# Side-chain swaps in an antibody against a WhiB family regulator

The target, a Streptomyces WhiB family transcriptional regulator: MTATDLAPWPRLTGSEPCRAPDADPEDWTGTLKQRAKGKEECLANCPEATRKQCLAWALDHPTSAGSGIWAGTSYSDRRRLRELRAAATD

The starting antibody Fv: VH: QVQLQQSGPGLVKPSQTLSLTCTVAGGPVSTRGVVNSWIRQPAGKGLEWIGRIAYAGDTDYNPSLKSRVTISVDTSKNQFSLRLSSVTAEDTAVYYCARLRNIRFGPTRVIDVWGKGTTVTVSS VL: AIRMTQSPSSLSASVGDRVTITCQASQDIEINLNWYQQKPGKAPKLLIYVADNLYTGVPSRFSGSGFGTDFTFTISSLQPEDIATYYCQQNNDLPFTFGQGTKLEIK

Modelled complex:
Amino acid sequence: MTATDLAPWPRLTGSEPCRAPDADPEDWTGTLKQRAKGKEECLANCPEATRKQCLAWALDHPTSAGSGIWAGTSYSDRRRLRELRAAATD
Amino acid sequence: QVQLQQSGPGLVKPSQTLSLTCTVAGGPVSTRGVVNSWIRQPAGKGLEWIGRIAYAGDTDYNPSLKSRVTISVDTSKNQFSLRLSSVTAEDTAVYYCARLRNIRFGPTRVIDVWGKGTTVTVSS
Amino acid sequence: AIRMTQSPSSLSASVGDRVTITCQASQDIEINLNWYQQKPGKAPKLLIYVADNLYTGVPSRFSGSGFGTDFTFTISSLQPEDIATYYCQQNNDLPFTFGQGTKLEIK
Repeated sequence: MTATDLAPWPRLTGSEPCRAPDADPEDWTGTLKQRAKGKEECLANCPEATRKQCLAWALDHPTSAGSGIWAGTSYSDRRRLRELRAAATD
Repeated sequence: QVQLQQSGPGLVKPSQTLSLTCTVAGGPVSTRGVVNSWIRQPAGKGLEWIGRIAYAGDTDYNPSLKSRVTISVDTSKNQFSLRLSSVTAEDTAVYYCARLRNIRFGPTRVIDVWGKGTTVTVSS
Repeated sequence: AIRMTQSPSSLSASVGDRVTITCQASQDIEINLNWYQQKPGKAPKLLIYVADNLYTGVPSRFSGSGFGTDFTFTISSLQPEDIATYYCQQNNDLPFTFGQGTKLEIK
């Protein structure tokens, strides 16, 4: 795979829970307890199509995704998903 | 560029309340995504996180200090403050204020600015 | 509270040496680990955040790695100005906690 095959930045509309005017960014990037809330918000209130794009981007950009919540996934979730993806090519 | 200026007394008697203030220059003390913190370091020892206050006023304190700690914000003076009650000699330390930013699409949490520190001695 | 254990507590090395410091968390903190440098009489300075990200303006000889509970901080070629005490710090759970520090000296 080349850099041109990486998932693009998700096309966000502004209606996502992490983009709400009163959203607390700590709910996606804070402590474990705070991130649990962001994870719930993504899974409950973010459209599935948006979550798929968000997750694809985060899996292809692990440094940029960092320790935050993306598409209702934690760093540990995404590490596990990347390992499964790599094992599928073996 | 945000800077932190510390003020407060360097000597406090046992059982009194330690009160320190940190003035923010170059930006507002309270902004979404900013958390203002206090950290201390006894002489020749390691760093201990005291607590923090978020932009909306939510506070979190180290359980080791329990109910002795209060952190507050005065937006009119662009300051945040630490009060530590019932001090003993074990509270003798250098006290740092620090500011940390939490960014959704970048580094998640870093302390990006530290005050110079205030040496506090608790002594009769 | 999550305990952070650094090794070694002190270290003596020569200019040009590769220096390695380790930090172990008492429970899984994913990659929520920072490294700070503190020179005598000064406030700590952030070097590395989120386990392996170099903070702005920090020389490239500094690096970090690790995840879960085991983390490593490396200076690839020690310089005289690197004499300091180095701290790891977790920000996964409250209360935030620091390692006990590693004092680095020049032989």

The site is largely helical. The heavy chain faces target P25, E26, W28 and T29, plus loop residues W9, I69 and W70. The light chain meets target T31, L32, R35, S67, Y75 and S76.

Every structure and binding outcome here is computed; none is measured. Numbering runs sequentially along each chain, and each design is compared with the parent, the best design so far.

## Heavy I103T/V110G

Neither heavy I103 nor V110, both in CDR-H3, steadily touches the target. The pair of swaps is predicted to strengthen binding greatly, and this design becomes the parent.

Heavy T103 only grazes target P25 and T29, and G110 makes no lasting contact. Elsewhere, heavy R32 gains a hydrogen bond to the target P21 backbone, while heavy Y55 and R104 reach target D24 and C18. The smaller side chains may let the loop settle better.

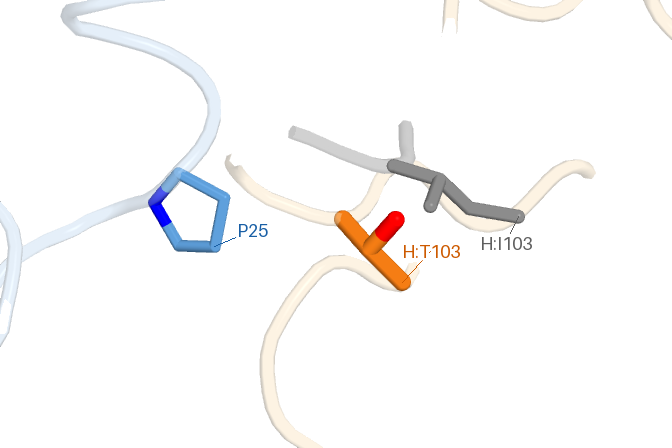
Heavy I103T beside target P25, with the old side chain gray, the new one orange and the target blue. Each close-up shows one of several predicted models, with close polar atoms joined by dashes; some don't hold up in repeat predictions, and the text doesn't count them.

## Heavy F105N with light I31V/N92A

Heavy F105 lies against target W9, L12 and W70. Light I31 touches target G66, S67 and Y75, and light N92 hydrogen-bonds to target R35 and, backbone to backbone, L32. Predicted affinity falls.

Heavy N105 keeps only W70, light V31 loses G66, and light A92 loses the R35 bond. Any of these losses could contribute.

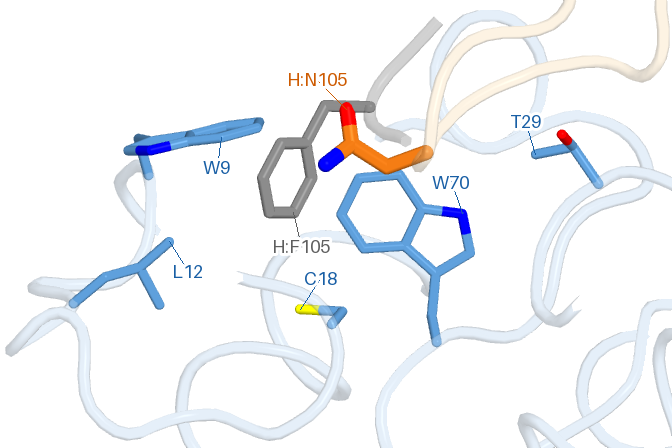
Heavy F105N with target W9, L12 and W70.

## Heavy R104A

Heavy R104 rests on target C18 and W28 and hydrogen-bonds to the I69 backbone. Alanine is predicted to weaken binding.

It touches P25 and W28, but C18 and I69 are lost. Arginine's length and hydrogen-bonding tip probably both matter.

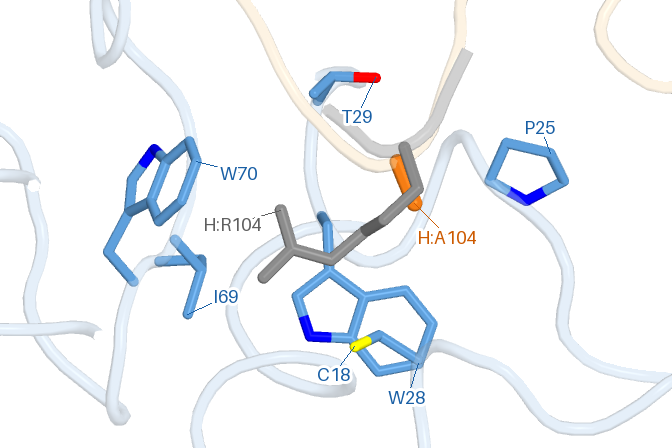
Heavy R104A among target C18, P25, W28 and I69.

## Heavy R104K/T108A

Lysine replaces the arginine that reaches target I69, and alanine replaces heavy T108, which hydrogen-bonds to target S67 and the T29 backbone. The predicted effect is strongly negative.

Heavy K104 lies on target A23 and P25 instead, and A108 makes neither of threonine's bonds. Positive charge alone seems insufficient at 104, though the second swap clouds the comparison.

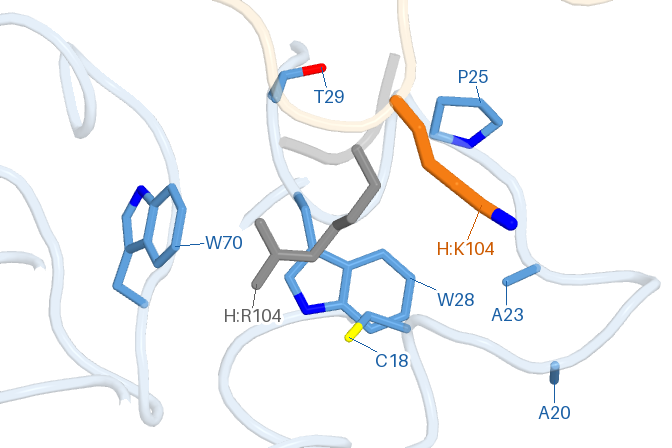
Heavy R104K near target A23, P25 and W28.

## Heavy R104D with light V50I

Heavy R104, spanning target C18, W28 and I69, turns acidic, while light V50, in CDR-L2 against target G66, grows slightly. Predicted affinity drops sharply.

Heavy D104 only brushes target P25, and light I50 only brushes S67. Aspartate is short and cannot donate arginine's hydrogen bond, a plausible part of the loss.

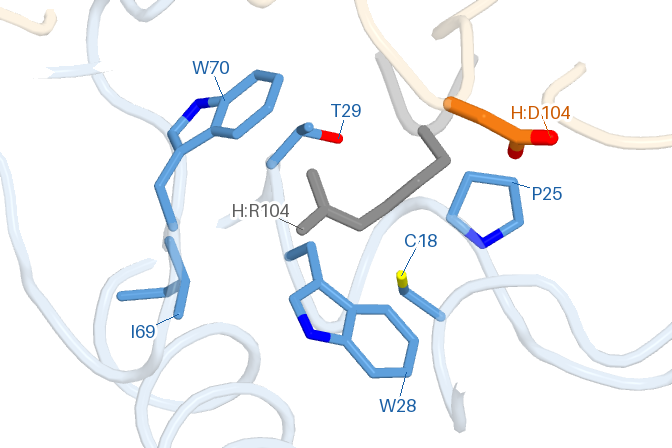
Heavy R104D with target C18, P25, W28 and I69.

## Light E30L/N32Y

In CDR-L1, light E30 forms a salt bridge with target R35, contacts Y75, and hydrogen-bonds to both the side chain and backbone of S76. Light N32 hydrogen-bonds to target S67. These swaps are predicted to weaken binding severely.

The modelled pose is too uncertain to assign contacts. Replacing this polar network with greasy side chains probably leaves its target partners unsatisfied.

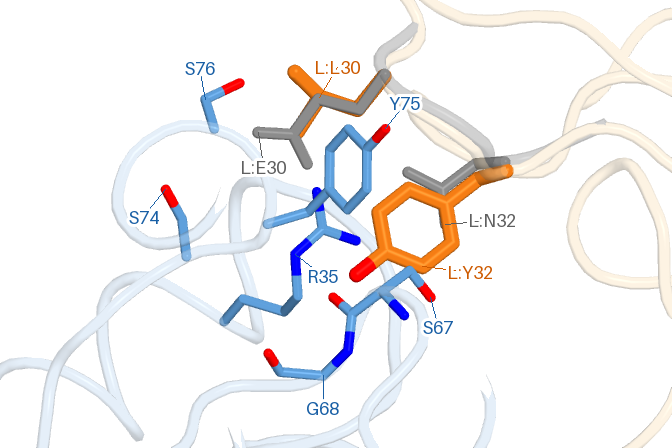
Light E30L/N32Y laid onto the parent's pose, near target R35, S67, Y75 and S76.

## Heavy G106E with light N92Y

Heavy G106 skims target T29, and light N92, in CDR-L3, bonds to target L32 and R35. Here the predicted effect is negative.

Heavy E106 finds no stable partner. Light Y92 keeps the backbone bond and leans on L32, but gives up the R35 bond. The added packing apparently fails to cover the costs.

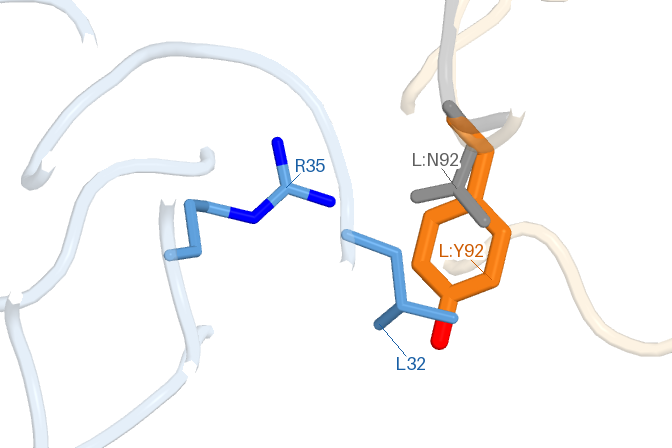
Light N92Y beside target L32 and R35.

## Heavy R104W with light N92Q/F96W

The old residues anchor to the target's I69 backbone (heavy R104), L32 and R35 (light N92), and T31 (light F96). Predicted affinity falls steeply.

Light Q92 preserves both hydrogen bonds, so suspicion falls on the tryptophans. Heavy W104 covers P25 and W28 without bonding to I69, and light W96 scarcely meets T31.

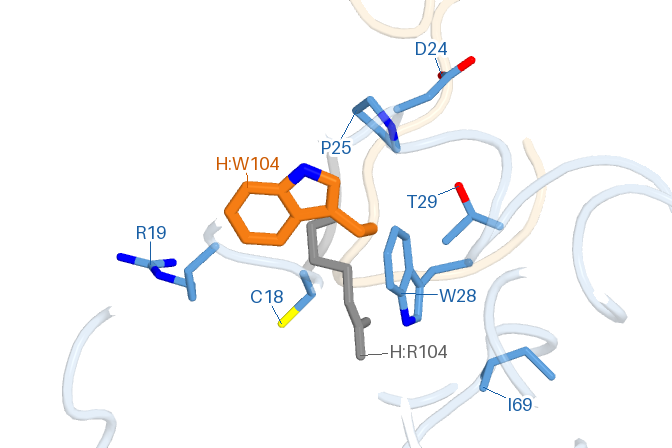
Heavy R104W among target C18, P25, W28 and I69.

## Light E30Y

Light E30, partner to target R35, Y75 and S76, now changes alone. Tyrosine is predicted to weaken binding greatly.

No reliable pose emerges. One swap here is enough to unsettle the model, suggesting that the compact, charged carboxylate is a principal anchor.

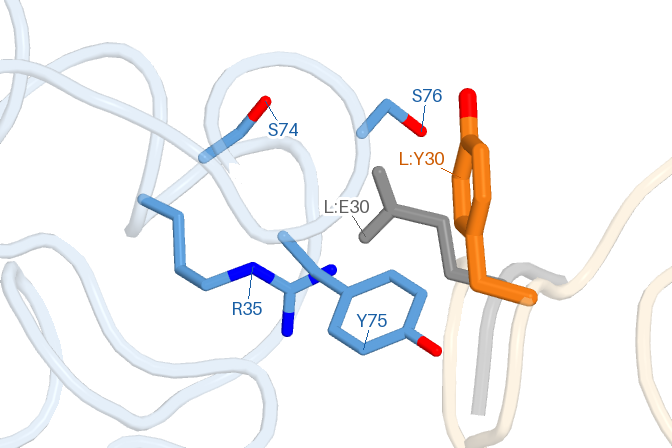
Light E30Y near target R35, Y75 and S76.

## Heavy A54S/R101H/T108P

Heavy A54 and R101 have no lasting target contacts, whereas T108 hydrogen-bonds to target T29 and S67. Predicted affinity rises, and all three swaps pass into the new parent.

Heavy S54 and H101 also lack steady contacts, and P108 trades the bonds for packing on T29. Heavy R52 gains a hydrogen bond to target Q34, and heavy F105 reaches C18. Proline may stiffen CDR-H3 helpfully, but no swap can be credited individually.

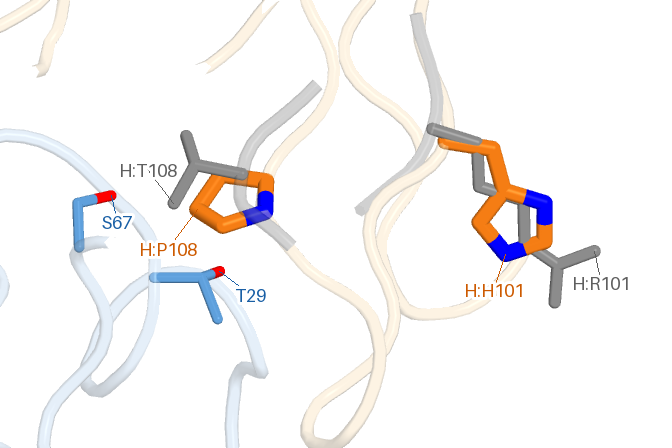
Heavy T108P/R101H with target T29 and S67.

## Heavy P108T with light N92W

Heavy P108, resting on target T29, returns to threonine, and tryptophan replaces light N92, the partner of target L32 and R35. The combination is predicted to weaken binding.

Threonine regains both hydrogen bonds, while light W92 keeps the backbone bond and lies against L32 and R35. The bonds from light 92 to R35 and heavy R52 to Q34 disappear. Restored hydrogen bonds need not outweigh losses elsewhere.

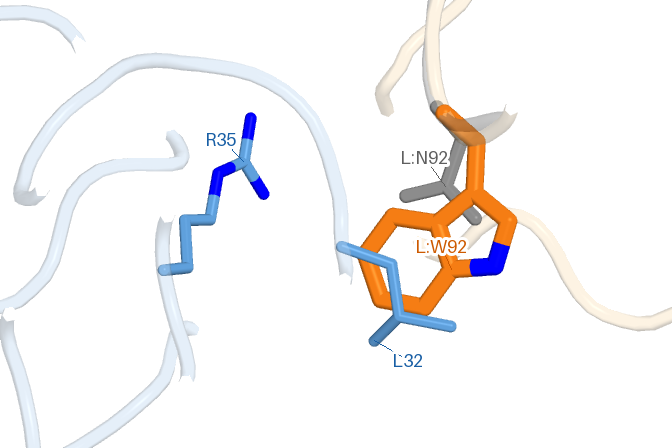
Light N92W beside target L32 and R35.

## Heavy R104H

In this parent, heavy R104 still touches target C18 and W28 and bonds to I69. With histidine, the predicted effect is large and negative.

Heavy H104 bonds to the C18 backbone and touches P25, losing W28 and I69. The salt bridge from heavy R52 to target E26 also goes. A shorter donor seems unable to hold the same arrangement.

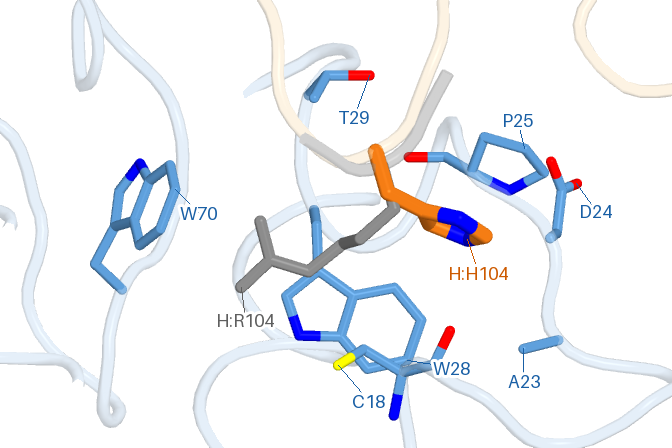
Heavy R104H near target C18, P25 and W28.

## Heavy R32I/R104I with light E30N

Heavy R32, in CDR-H1, bonds to the target's P21 and A23 backbones and touches D22 and P25. Heavy R104 holds target I69, and light E30 pairs with target R35. Predicted affinity plunges.

The model finds no dependable pose. Three charged contacts vanish together, so the share belonging to heavy R32 is unknown.

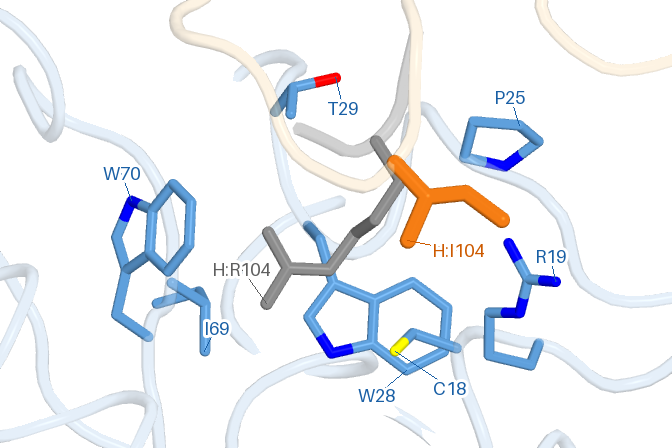
Heavy R104I with target C18, W28 and I69.

## Heavy G106A

Heavy G106 makes only glancing contact with target T29. Adding a methyl group is predicted to strengthen binding, and this design becomes the parent.

Alanine touches T29 just as lightly, so contacts do not explain the gain. It may restrict the loop's flexibility.

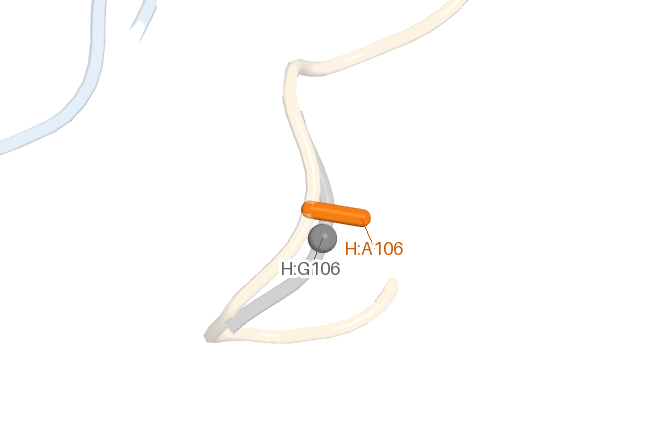
Heavy G106A, with no target residue close enough to draw.

## Heavy F105A with light N92D

Heavy F105 now nestles among target W9, L12, C18, R19 and W70, while light N92 bonds to target L32 and R35. The predicted effect is heavily negative.

Light D92 gains a salt bridge with R35, but heavy A105 loses the whole patch. The missing ring is the likelier cause, though neither swap is tested alone.

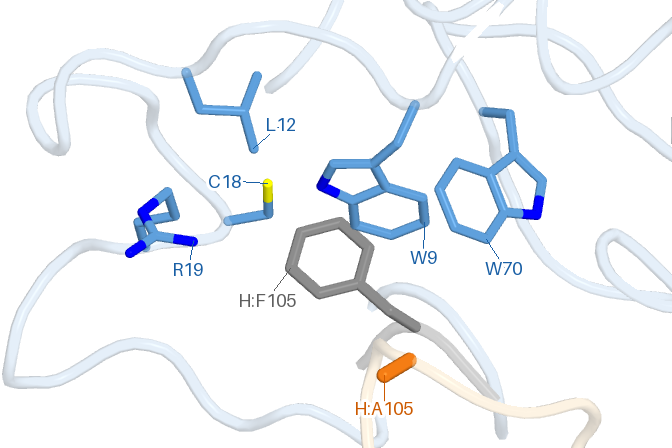
Heavy F105A with target W9, L12, C18, R19 and W70.

## Heavy Y55E

Heavy Y55, in CDR-H2, lies against target D24. Glutamate lowers predicted affinity.

Heavy E55 makes no steady contact, and heavy R52 loses its salt bridge with target E26. An acid is probably repelled by target D22, D24 and E26.

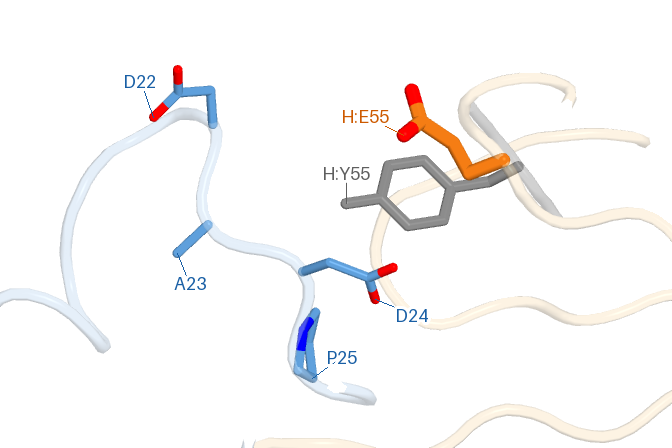
Heavy Y55E near target D22, A23, D24 and P25.

## The best design

The best design carries heavy A54S/R101H/I103T/G106A/T108P/V110G and the original light chain. It is predicted to bind far more strongly than the start, with a confidently modelled interface.

Its sequence: VH: QVQLQQSGPGLVKPSQTLSLTCTVAGGPVSTRGVVNSWIRQPAGKGLEWIGRISYAGDTDYNPSLKSRVTISVDTSKNQFSLRLSSVTAEDTAVYYCARLHNTRFAPPRGIDVWGKGTTVTVSS VL: AIRMTQSPSSLSASVGDRVTITCQASQDIEINLNWYQQKPGKAPKLLIYVADNLYTGVPSRFSGSGFGTDFTFTISSLQPEDIATYYCQQNNDLPFTFGQGTKLEIK

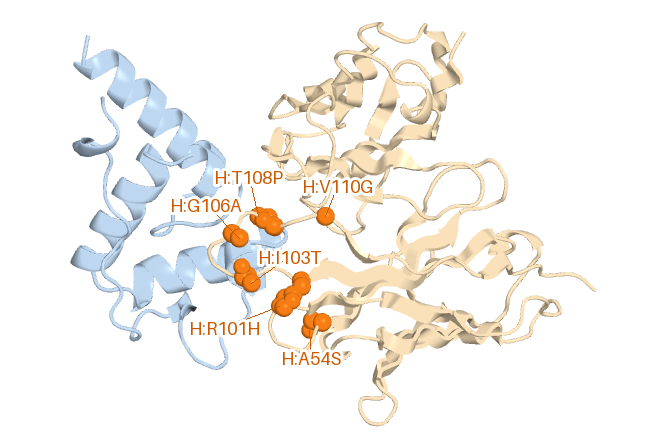
The final complex, with the target pale blue, the binder pale orange and the changed side chains as orange spheres.

## What this target wants

The predictions most clearly favor arginine at heavy 104, reaching the target's I69 backbone, and glutamate at light 30, joining target R35 and S76. Tyrosine beats glutamate at heavy 55, beside target D24.

With less certainty, since their swaps came in combinations, they favor an aromatic ring at heavy 105 for the W9 and W70 patch, and asparagine at light 92 facing R35. Heavy R32 and R52 add polar contacts along the target's acidic stretch.

The predicted gains come from changes around these anchors, chiefly small or stiffening residues in CDR-H3. The models advise against shortening the anchors, exchanging their polar tips for hydrophobic bulk, or adding negative charge near target D24.